Mutating a nanobody against a bacterial CdiA-CT RNase A domain

Target, a CdiA-CT RNase A domain-containing protein from Enterobacterales: MSSTFKNLNVAESVISRAIYYKRANIKSLLGGGNRGGRLTIVYPAGQEIGYGFSRGSTQRISMRSVRIVIELKEYNGKPYYILTAFPTP

Starting nanobody: QVQLQESGGGLEQAGDSLRLSCAASGLNFDVYSFGWFRQAPGKEREFVAYITGLLGDTYYTNSVKGRFTISRDNAKNTVYLQMNSLKPEDTAVYYCARNRLLLRGFREENYDYWGQGTQVTVSS

The site comprised a helical face of the target, from Asn9 to Leu30, and a neighboring loop and strand, from Glu74 to Leu83. Initially, the nanobody's CDR1 lay against target Glu12, Ser16, Ile19 and Tyr20, and CDR2 against target Ile26, Lys27 and Leu30. CDR3 reached from the helix to target Tyr81 and Leu83, with binder Arg98 forming a salt bridge to target Glu12.

All structures and outcomes here were predicted by a model, and none was measured. Numbering is sequential along each chain, not by an antibody scheme. Every mutation was in the binder, and each variant was built on and compared with the running best.

The first variant changed valine 31 to asparagine in CDR1, and computed binding went down. Valine had rested against target Ile19 and Tyr20. The variant could not be placed reliably, but a polar amide probably suited that hydrophobic patch poorly.

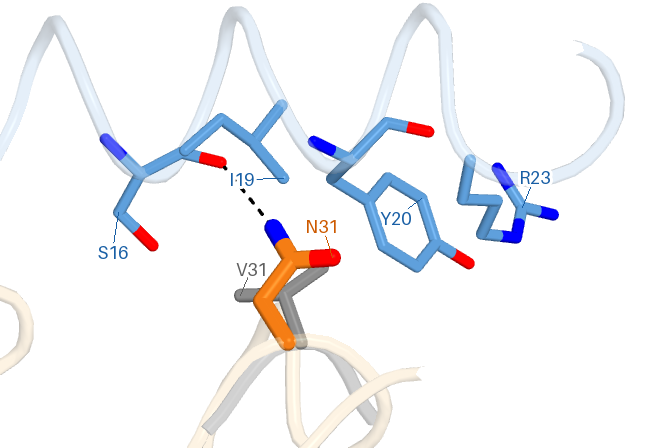
Valine 31 to asparagine near target Ile19 and Tyr20, with the old side chain gray, the new one orange and target residues blue. These views use one predicted model apiece and draw its polar contacts as dashes; the text goes by what most predictions agree on, which may be fewer bonds.

Aspartate 30 to glutamate in CDR1, with threonine 52 to asparagine in CDR2, ranked about the same. Neither original residue had held a steady contact. Glu30 reached target Tyr20 and formed salt bridges with target Arg23 and Lys27, while Asn52 only grazed target Tyr81. Binder Leu102 lost its contact with that tyrosine, which may have offset the new charge pairs. The pair was not kept.

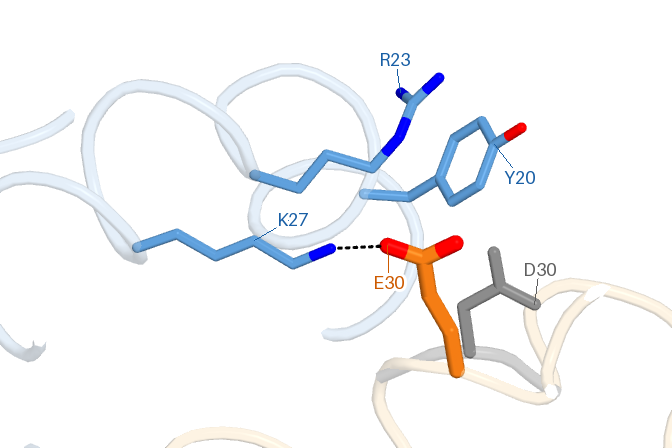
Aspartate 30 to glutamate, with target Tyr20, Arg23 and Lys27.

A variant combining asparagine 28 to aspartate, leucine 54 to phenylalanine and aspartate 112 to glutamate ranked lower. Asn28 had touched target Tyr20, Leu54 had lain against target Ile26 and Lys27, and Asp112 had sat near the like charge of target Glu12. With no dependable structure, the three effects could not be separated.

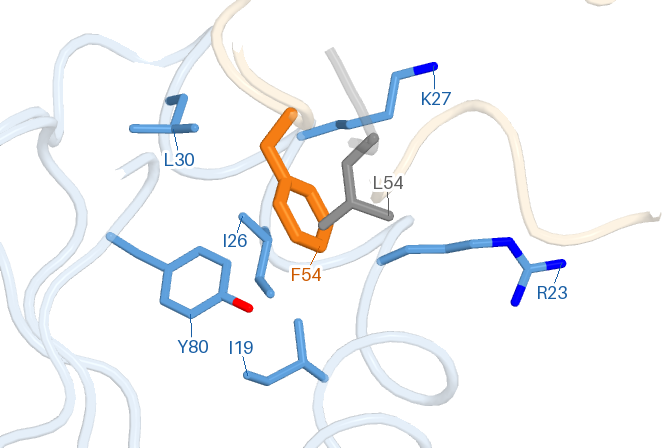
Leucine 54 to phenylalanine, with target Arg23, Ile26, Lys27 and Leu30.

Leucine 54 to isoleucine and leucine 102 to isoleucine were together predicted to destabilize the complex, and the binding mode became uncertain. The leucines had covered target Ile26 and Lys27 from CDR2, and target Tyr81 and Leu83 from CDR3. Isoleucine is similarly hydrophobic but branches nearer the backbone, so shape may have mattered at either position.

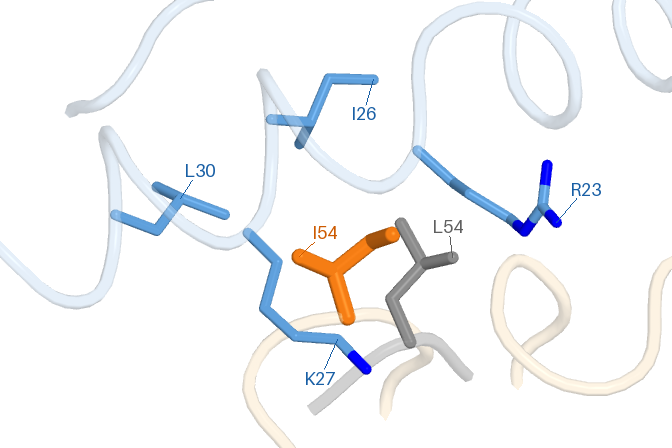
Leucine 54 to isoleucine, with target Ile26, Lys27 and Leu30.

With valine 31 to leucine and leucine 102 to aspartate, computed binding fell. No reliable arrangement emerged. Extra bulk against target Ile19 and Tyr20 could have been responsible, as could a charge where leucine had met target Tyr81 and Leu83.

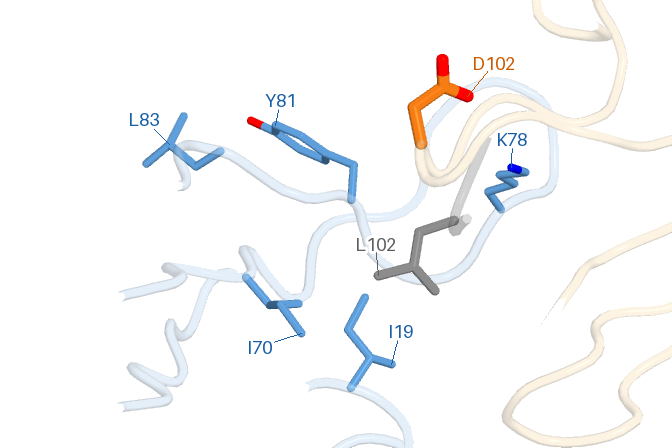
Leucine 102 to aspartate, with target Lys78, Tyr81 and Leu83.

Next came leucine 55 to isoleucine in CDR2, with asparagine 99 to glutamate and leucine 103 to glycine in CDR3. This variant ranked higher and became the running best. The nanobody shifted, and Ile55 kept target Leu30 while exchanging target Lys27 for Pro79. Positions 99 and 103, previously without steady partners, both engaged target Lys78, Glu99 by a salt bridge and Gly103 by a backbone hydrogen bond. Binder Tyr59 bonded to the backbone of target Gly77, and binder Leu102 moved from target Tyr81 and Leu83 to Ile82. A better grip on the target loop plausibly explained the gain, though no one mutation could be credited.

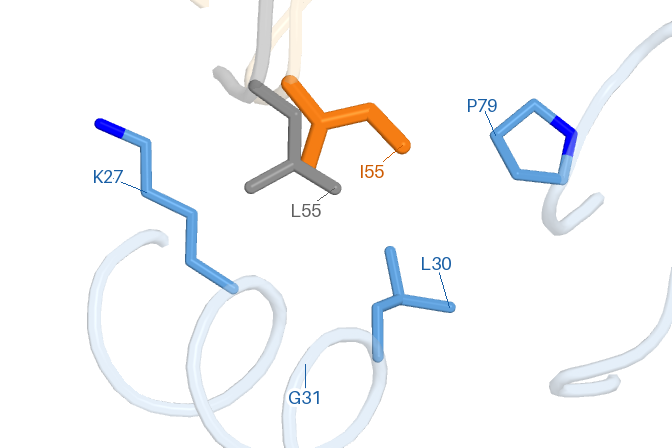
Leucine 55 to isoleucine, with target Lys27, Leu30 and Pro79.

Tyrosine 32 to phenylalanine with leucine 54 to tyrosine sent computed binding sharply down, leaving no trustworthy structure. The first mutation removed the hydroxyl from a residue that had hydrogen-bonded to target Glu12. The second put a large ring where leucine now nestled among target Arg23, Ile26, Lys27 and Tyr80. Either might have been costly.

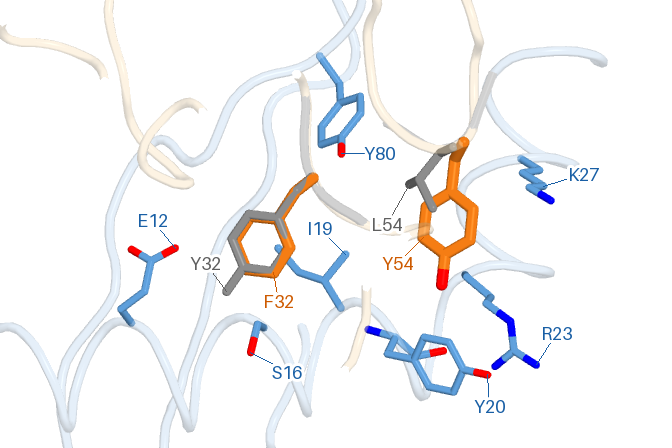
Leucine 54 to tyrosine and tyrosine 32 to phenylalanine, overlaid on the earlier pose, with target Glu12, Ser16, Arg23, Lys27 and Tyr80.

Tyrosine 32 to proline, alone, ranked lower. The model could not settle on a placement. Proline could supply neither tyrosine's hydrogen bond to target Glu12 nor its broad contact with Glu12 and Ser16, and may also have distorted CDR1.

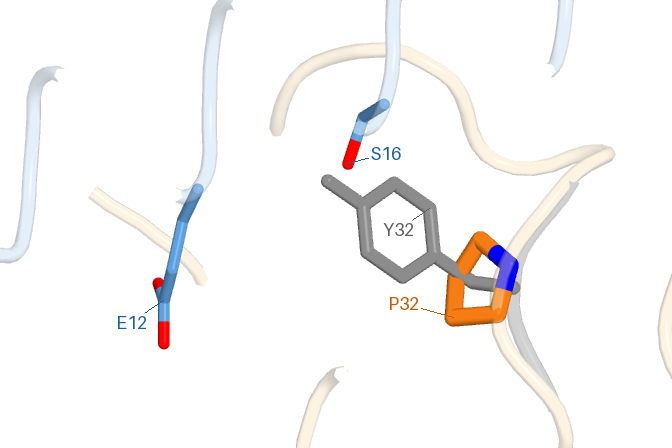
Tyrosine 32 to proline, with target Glu12 and Ser16.

Serine 33 to glycine and threonine 52 to leucine left computed binding essentially unchanged, and were not carried forward. Position 33 had no steady partner before or after. Leu52 extended threonine's contact with target Pro79 to Lys78 and Tyr80, but the wider contact brought no net benefit.

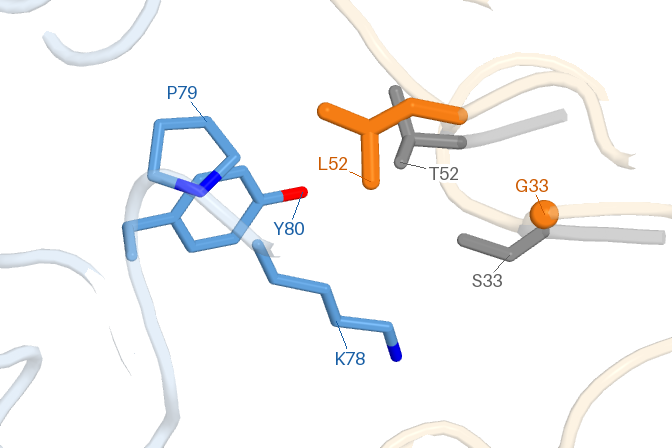
Threonine 52 to leucine and serine 33 to glycine, with target Lys78, Pro79 and Tyr80.

Threonine 52 to serine, paired with leucine 102 to aspartate, was predicted to stabilize the complex and became the running best. Ser52 stayed on target Pro79, while Asp102 left target Ile82 and only brushed Lys78. The gain may have come from the neighbors: the backbones of binder Arg100 and Leu101 bonded to target Lys78, and binder Tyr50 met target Gly77. Against that, binder Tyr59 and Arg104 lost hydrogen bonds to target Gly77 and Ile82, respectively. Asp102 had earlier appeared in a lower-ranked variant, so its effect seemed to depend on the pose or the accompanying mutation.

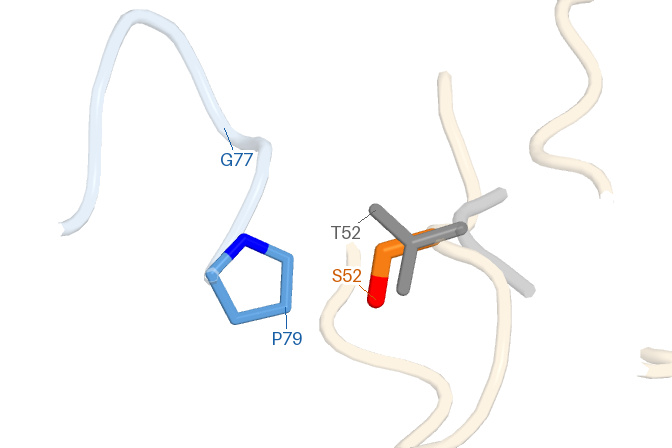
Threonine 52 to serine, with target Gly77 and Pro79.

Leucine 101 to arginine with glycine 103 to leucine ranked far lower, and its geometry was unresolved. Leu101 had lain against target Glu12, Ile15 and Ser16, and both positions had made backbone hydrogen bonds to target Lys78. A long charged side chain beside Ile15, or renewed bulk at 103, may have upset this fit.

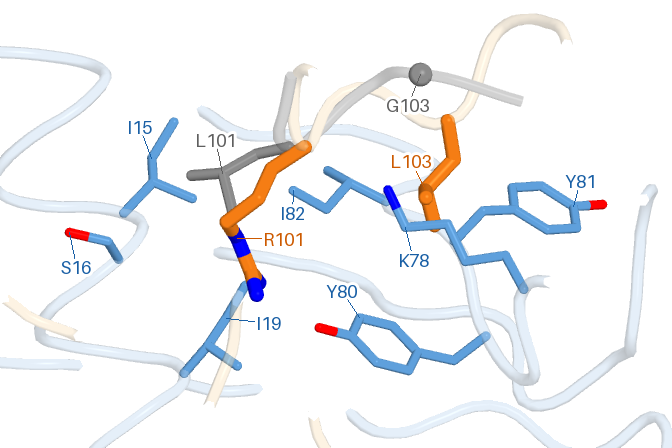
Leucine 101 to arginine and glycine 103 to leucine, overlaid on the earlier pose, with target Ile15, Ser16, Lys78 and Ile82.

Computed binding also dropped steeply with glycine 53 to glutamine and arginine 104 to glycine. Gly53 had just reached target Pro79, while Arg104 had lain against target Tyr75 and Tyr81 and bonded through its backbone to target Asn76. Crowding at 53 or lost contact at 104 was plausible, but there was no firm structure to check.

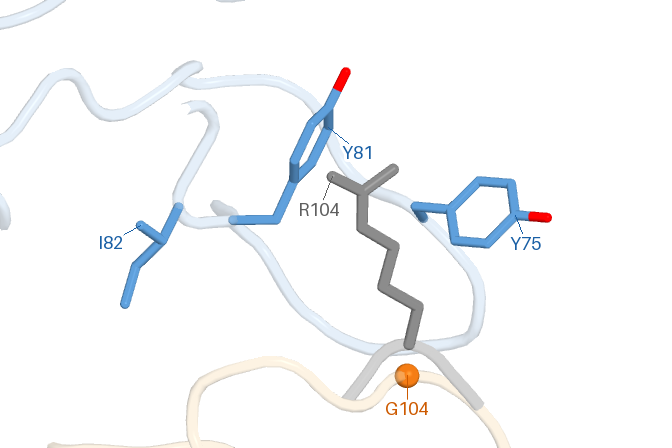
Arginine 104 to glycine, overlaid on the earlier pose, with target Tyr75, Tyr81 and Ile82.

Serine 52 to threonine, isoleucine 55 to glycine and glutamate 99 to leucine were predicted to destabilize the complex greatly. Thr52 retained target Pro79, but Gly55 lost it and scarcely reached target Leu30. Leu99 could not form the salt bridge to target Lys78, and binder Arg100 and Arg104 lost backbone bonds to the target loop. The loss of both hydrophobic contact and a charge pair likely contributed.

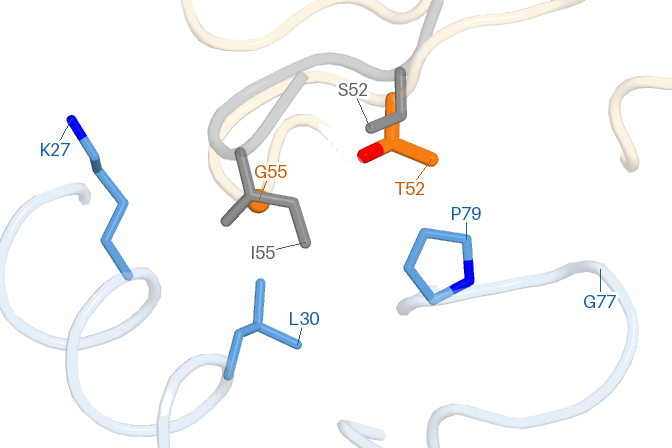
Isoleucine 55 to glycine and serine 52 to threonine, with target Leu30, Gly77 and Pro79.

A variant carrying asparagine 28 to threonine, leucine 54 to tyrosine and glutamate 99 to leucine ranked much lower and could not be positioned with confidence. It altered Asn28, by now hydrogen-bonded to target Ser16, enlarged the side chain facing target Ile26, Lys27 and Tyr80, and removed the charge opposite target Lys78. Any of these could have mattered.

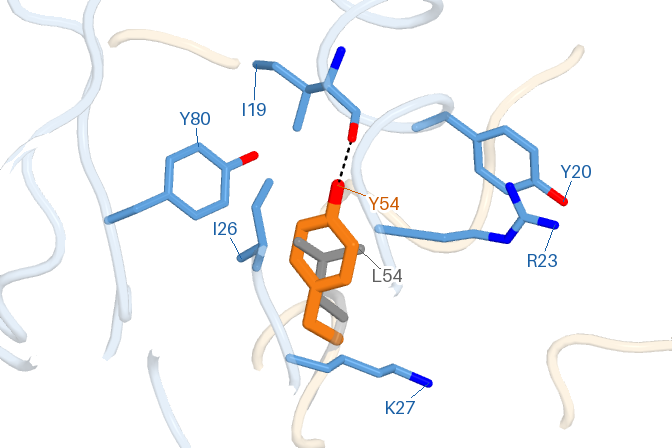
Leucine 54 to tyrosine, with target Arg23, Ile26, Lys27 and Tyr80.

Serine 52 to leucine with leucine 54 to tryptophan brought a large fall in computed binding. Serine had touched target Pro79, and leucine target Ile26, Lys27 and Tyr80; their replacements had no reliable placement. Since Leu52 had been tolerated in an earlier design, the bulky tryptophan was the likelier cause, although it was not isolated.

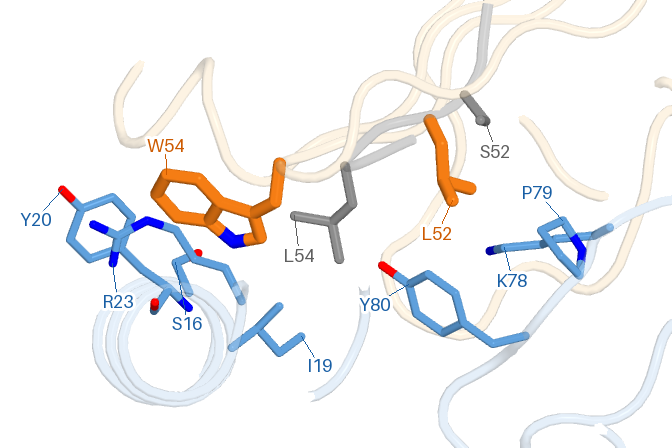
Leucine 54 to tryptophan and serine 52 to leucine, with target Arg23, Lys78, Pro79 and Tyr80.

Aspartate 30 to isoleucine and phenylalanine 106 to aspartate ranked lower. Ile30 touched target Tyr20, as aspartate had in the running best. In CDR3, Phe106 had covered target Asn76 and Gly77, whereas Asp106 only skimmed Asn76. Binder Leu54 also lost target Lys27, and binder Arg100 its bond to target Lys78. Removing the ring from the target loop may have caused part of the decline.

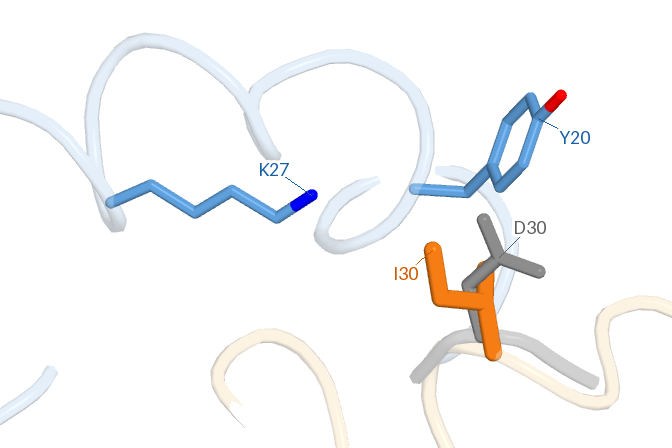
Aspartate 30 to isoleucine, with target Tyr20 and Lys27.

Aspartate 30 to glutamate, this time alone, raised computed binding and was carried into the running best. The side chain traded contact with target Tyr20 for salt bridges to target Arg23 and Lys27, and binder Leu54 regained Arg23. One extra methylene apparently brought the carboxylate within reach of both positive charges. The same bridges had given no net gain earlier, in a different pose and alongside another mutation.

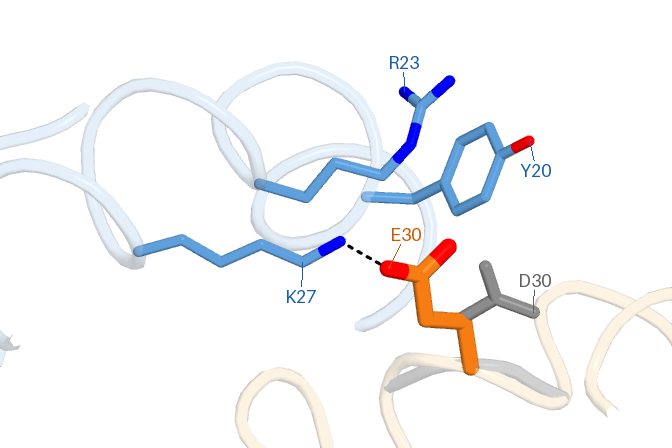
Aspartate 30 to glutamate, with target Tyr20, Arg23 and Lys27.

Leucine 54 to tryptophan with isoleucine 55 to glutamine was predicted to destabilize the complex severely. Trp54 kept leucine's partners and added target Ile19 and Pro79. Gln55 abandoned target Lys27, Leu30 and Pro79 to touch Gly77 and hydrogen-bond to Glu74. Binder Val31 lost target Ile19, and binder Ser52 lost target Pro79. The new contacts seemed to come at the expense of the existing hydrophobic fit.

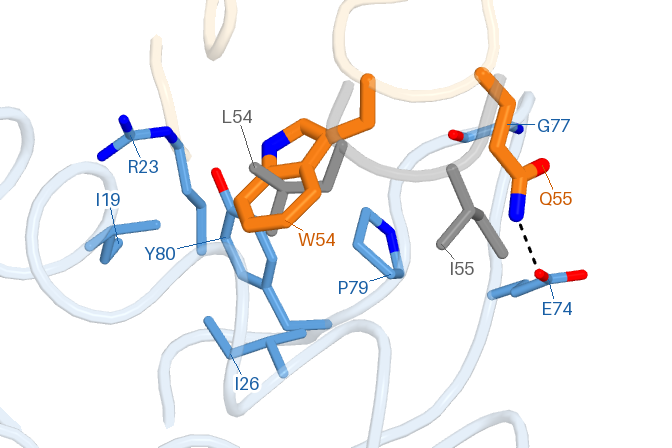
Leucine 54 to tryptophan and isoleucine 55 to glutamine, with target Ile19, Ile26, Glu74, Gly77 and Pro79.

Serine 52 to asparagine with leucine 101 to valine ranked higher and became the running best. Asn52 kept target Pro79 and added a hydrogen bond to the backbone of target Gly77. Val101 retained target Glu12, Ile15 and Ser16, gained Ile82, and switched its backbone bond from target Lys78 to Glu12. Binder Val31 and Tyr32 both engaged target Ser16. These gains apparently outweighed binder Arg98 losing its salt bridge to target Glu12 and binder Asp102 approaching that like charge. Neither mutation was tested alone.

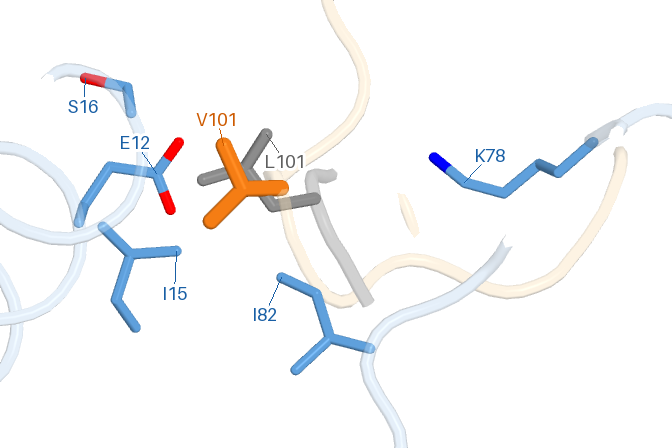
Leucine 101 to valine, with target Glu12, Ile15, Ser16, Lys78 and Ile82.

That variant was the overall best, ranking far above the start with a confidently predicted interface. It carried Glu30, Asn52, Ile55, Glu99, Val101, Asp102 and Gly103.

Final nanobody: QVQLQESGGGLEQAGDSLRLSCAASGLNFEVYSFGWFRQAPGKEREFVAYINGLIGDTYYTNSVKGRFTISRDNAKNTVYLQMNSLKPEDTAVYYCARERVDGRGFREENYDYWGQGTQVTVSS

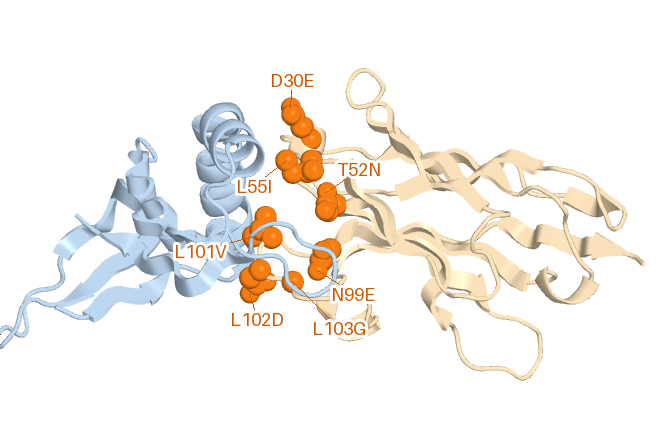
The whole final complex, with the target pale blue, the binder pale orange and side chains differing from the start as orange spheres.

The predictions favored a binder that held both the target's helical face and its loop. Glutamate at binder position 30 suited target Arg23 and Lys27, and glutamate at 99 suited target Lys78. Modest hydrophobic side chains fitted elsewhere: Val31 against target Ile19 and Tyr20, Leu54 against target Ile26 and Tyr80, Ile55 against target Leu30 and Pro79, and Val101 against target Ile15 and Ile82. Binder Tyr32 supplied hydrogen bonds to target Glu12 and Ser16, while binder Asn52, Arg104 and Phe106 held the target loop, with Gly103 possibly allowing a close approach.

The predictions disfavored asparagine at binder position 31 and proline at 32. On the weaker evidence of combined mutations, they also disfavored aromatic rings at 54, glycine or glutamine at 55, leucine at 99, arginine at 101, and loss of the large side chains at 104 and 106.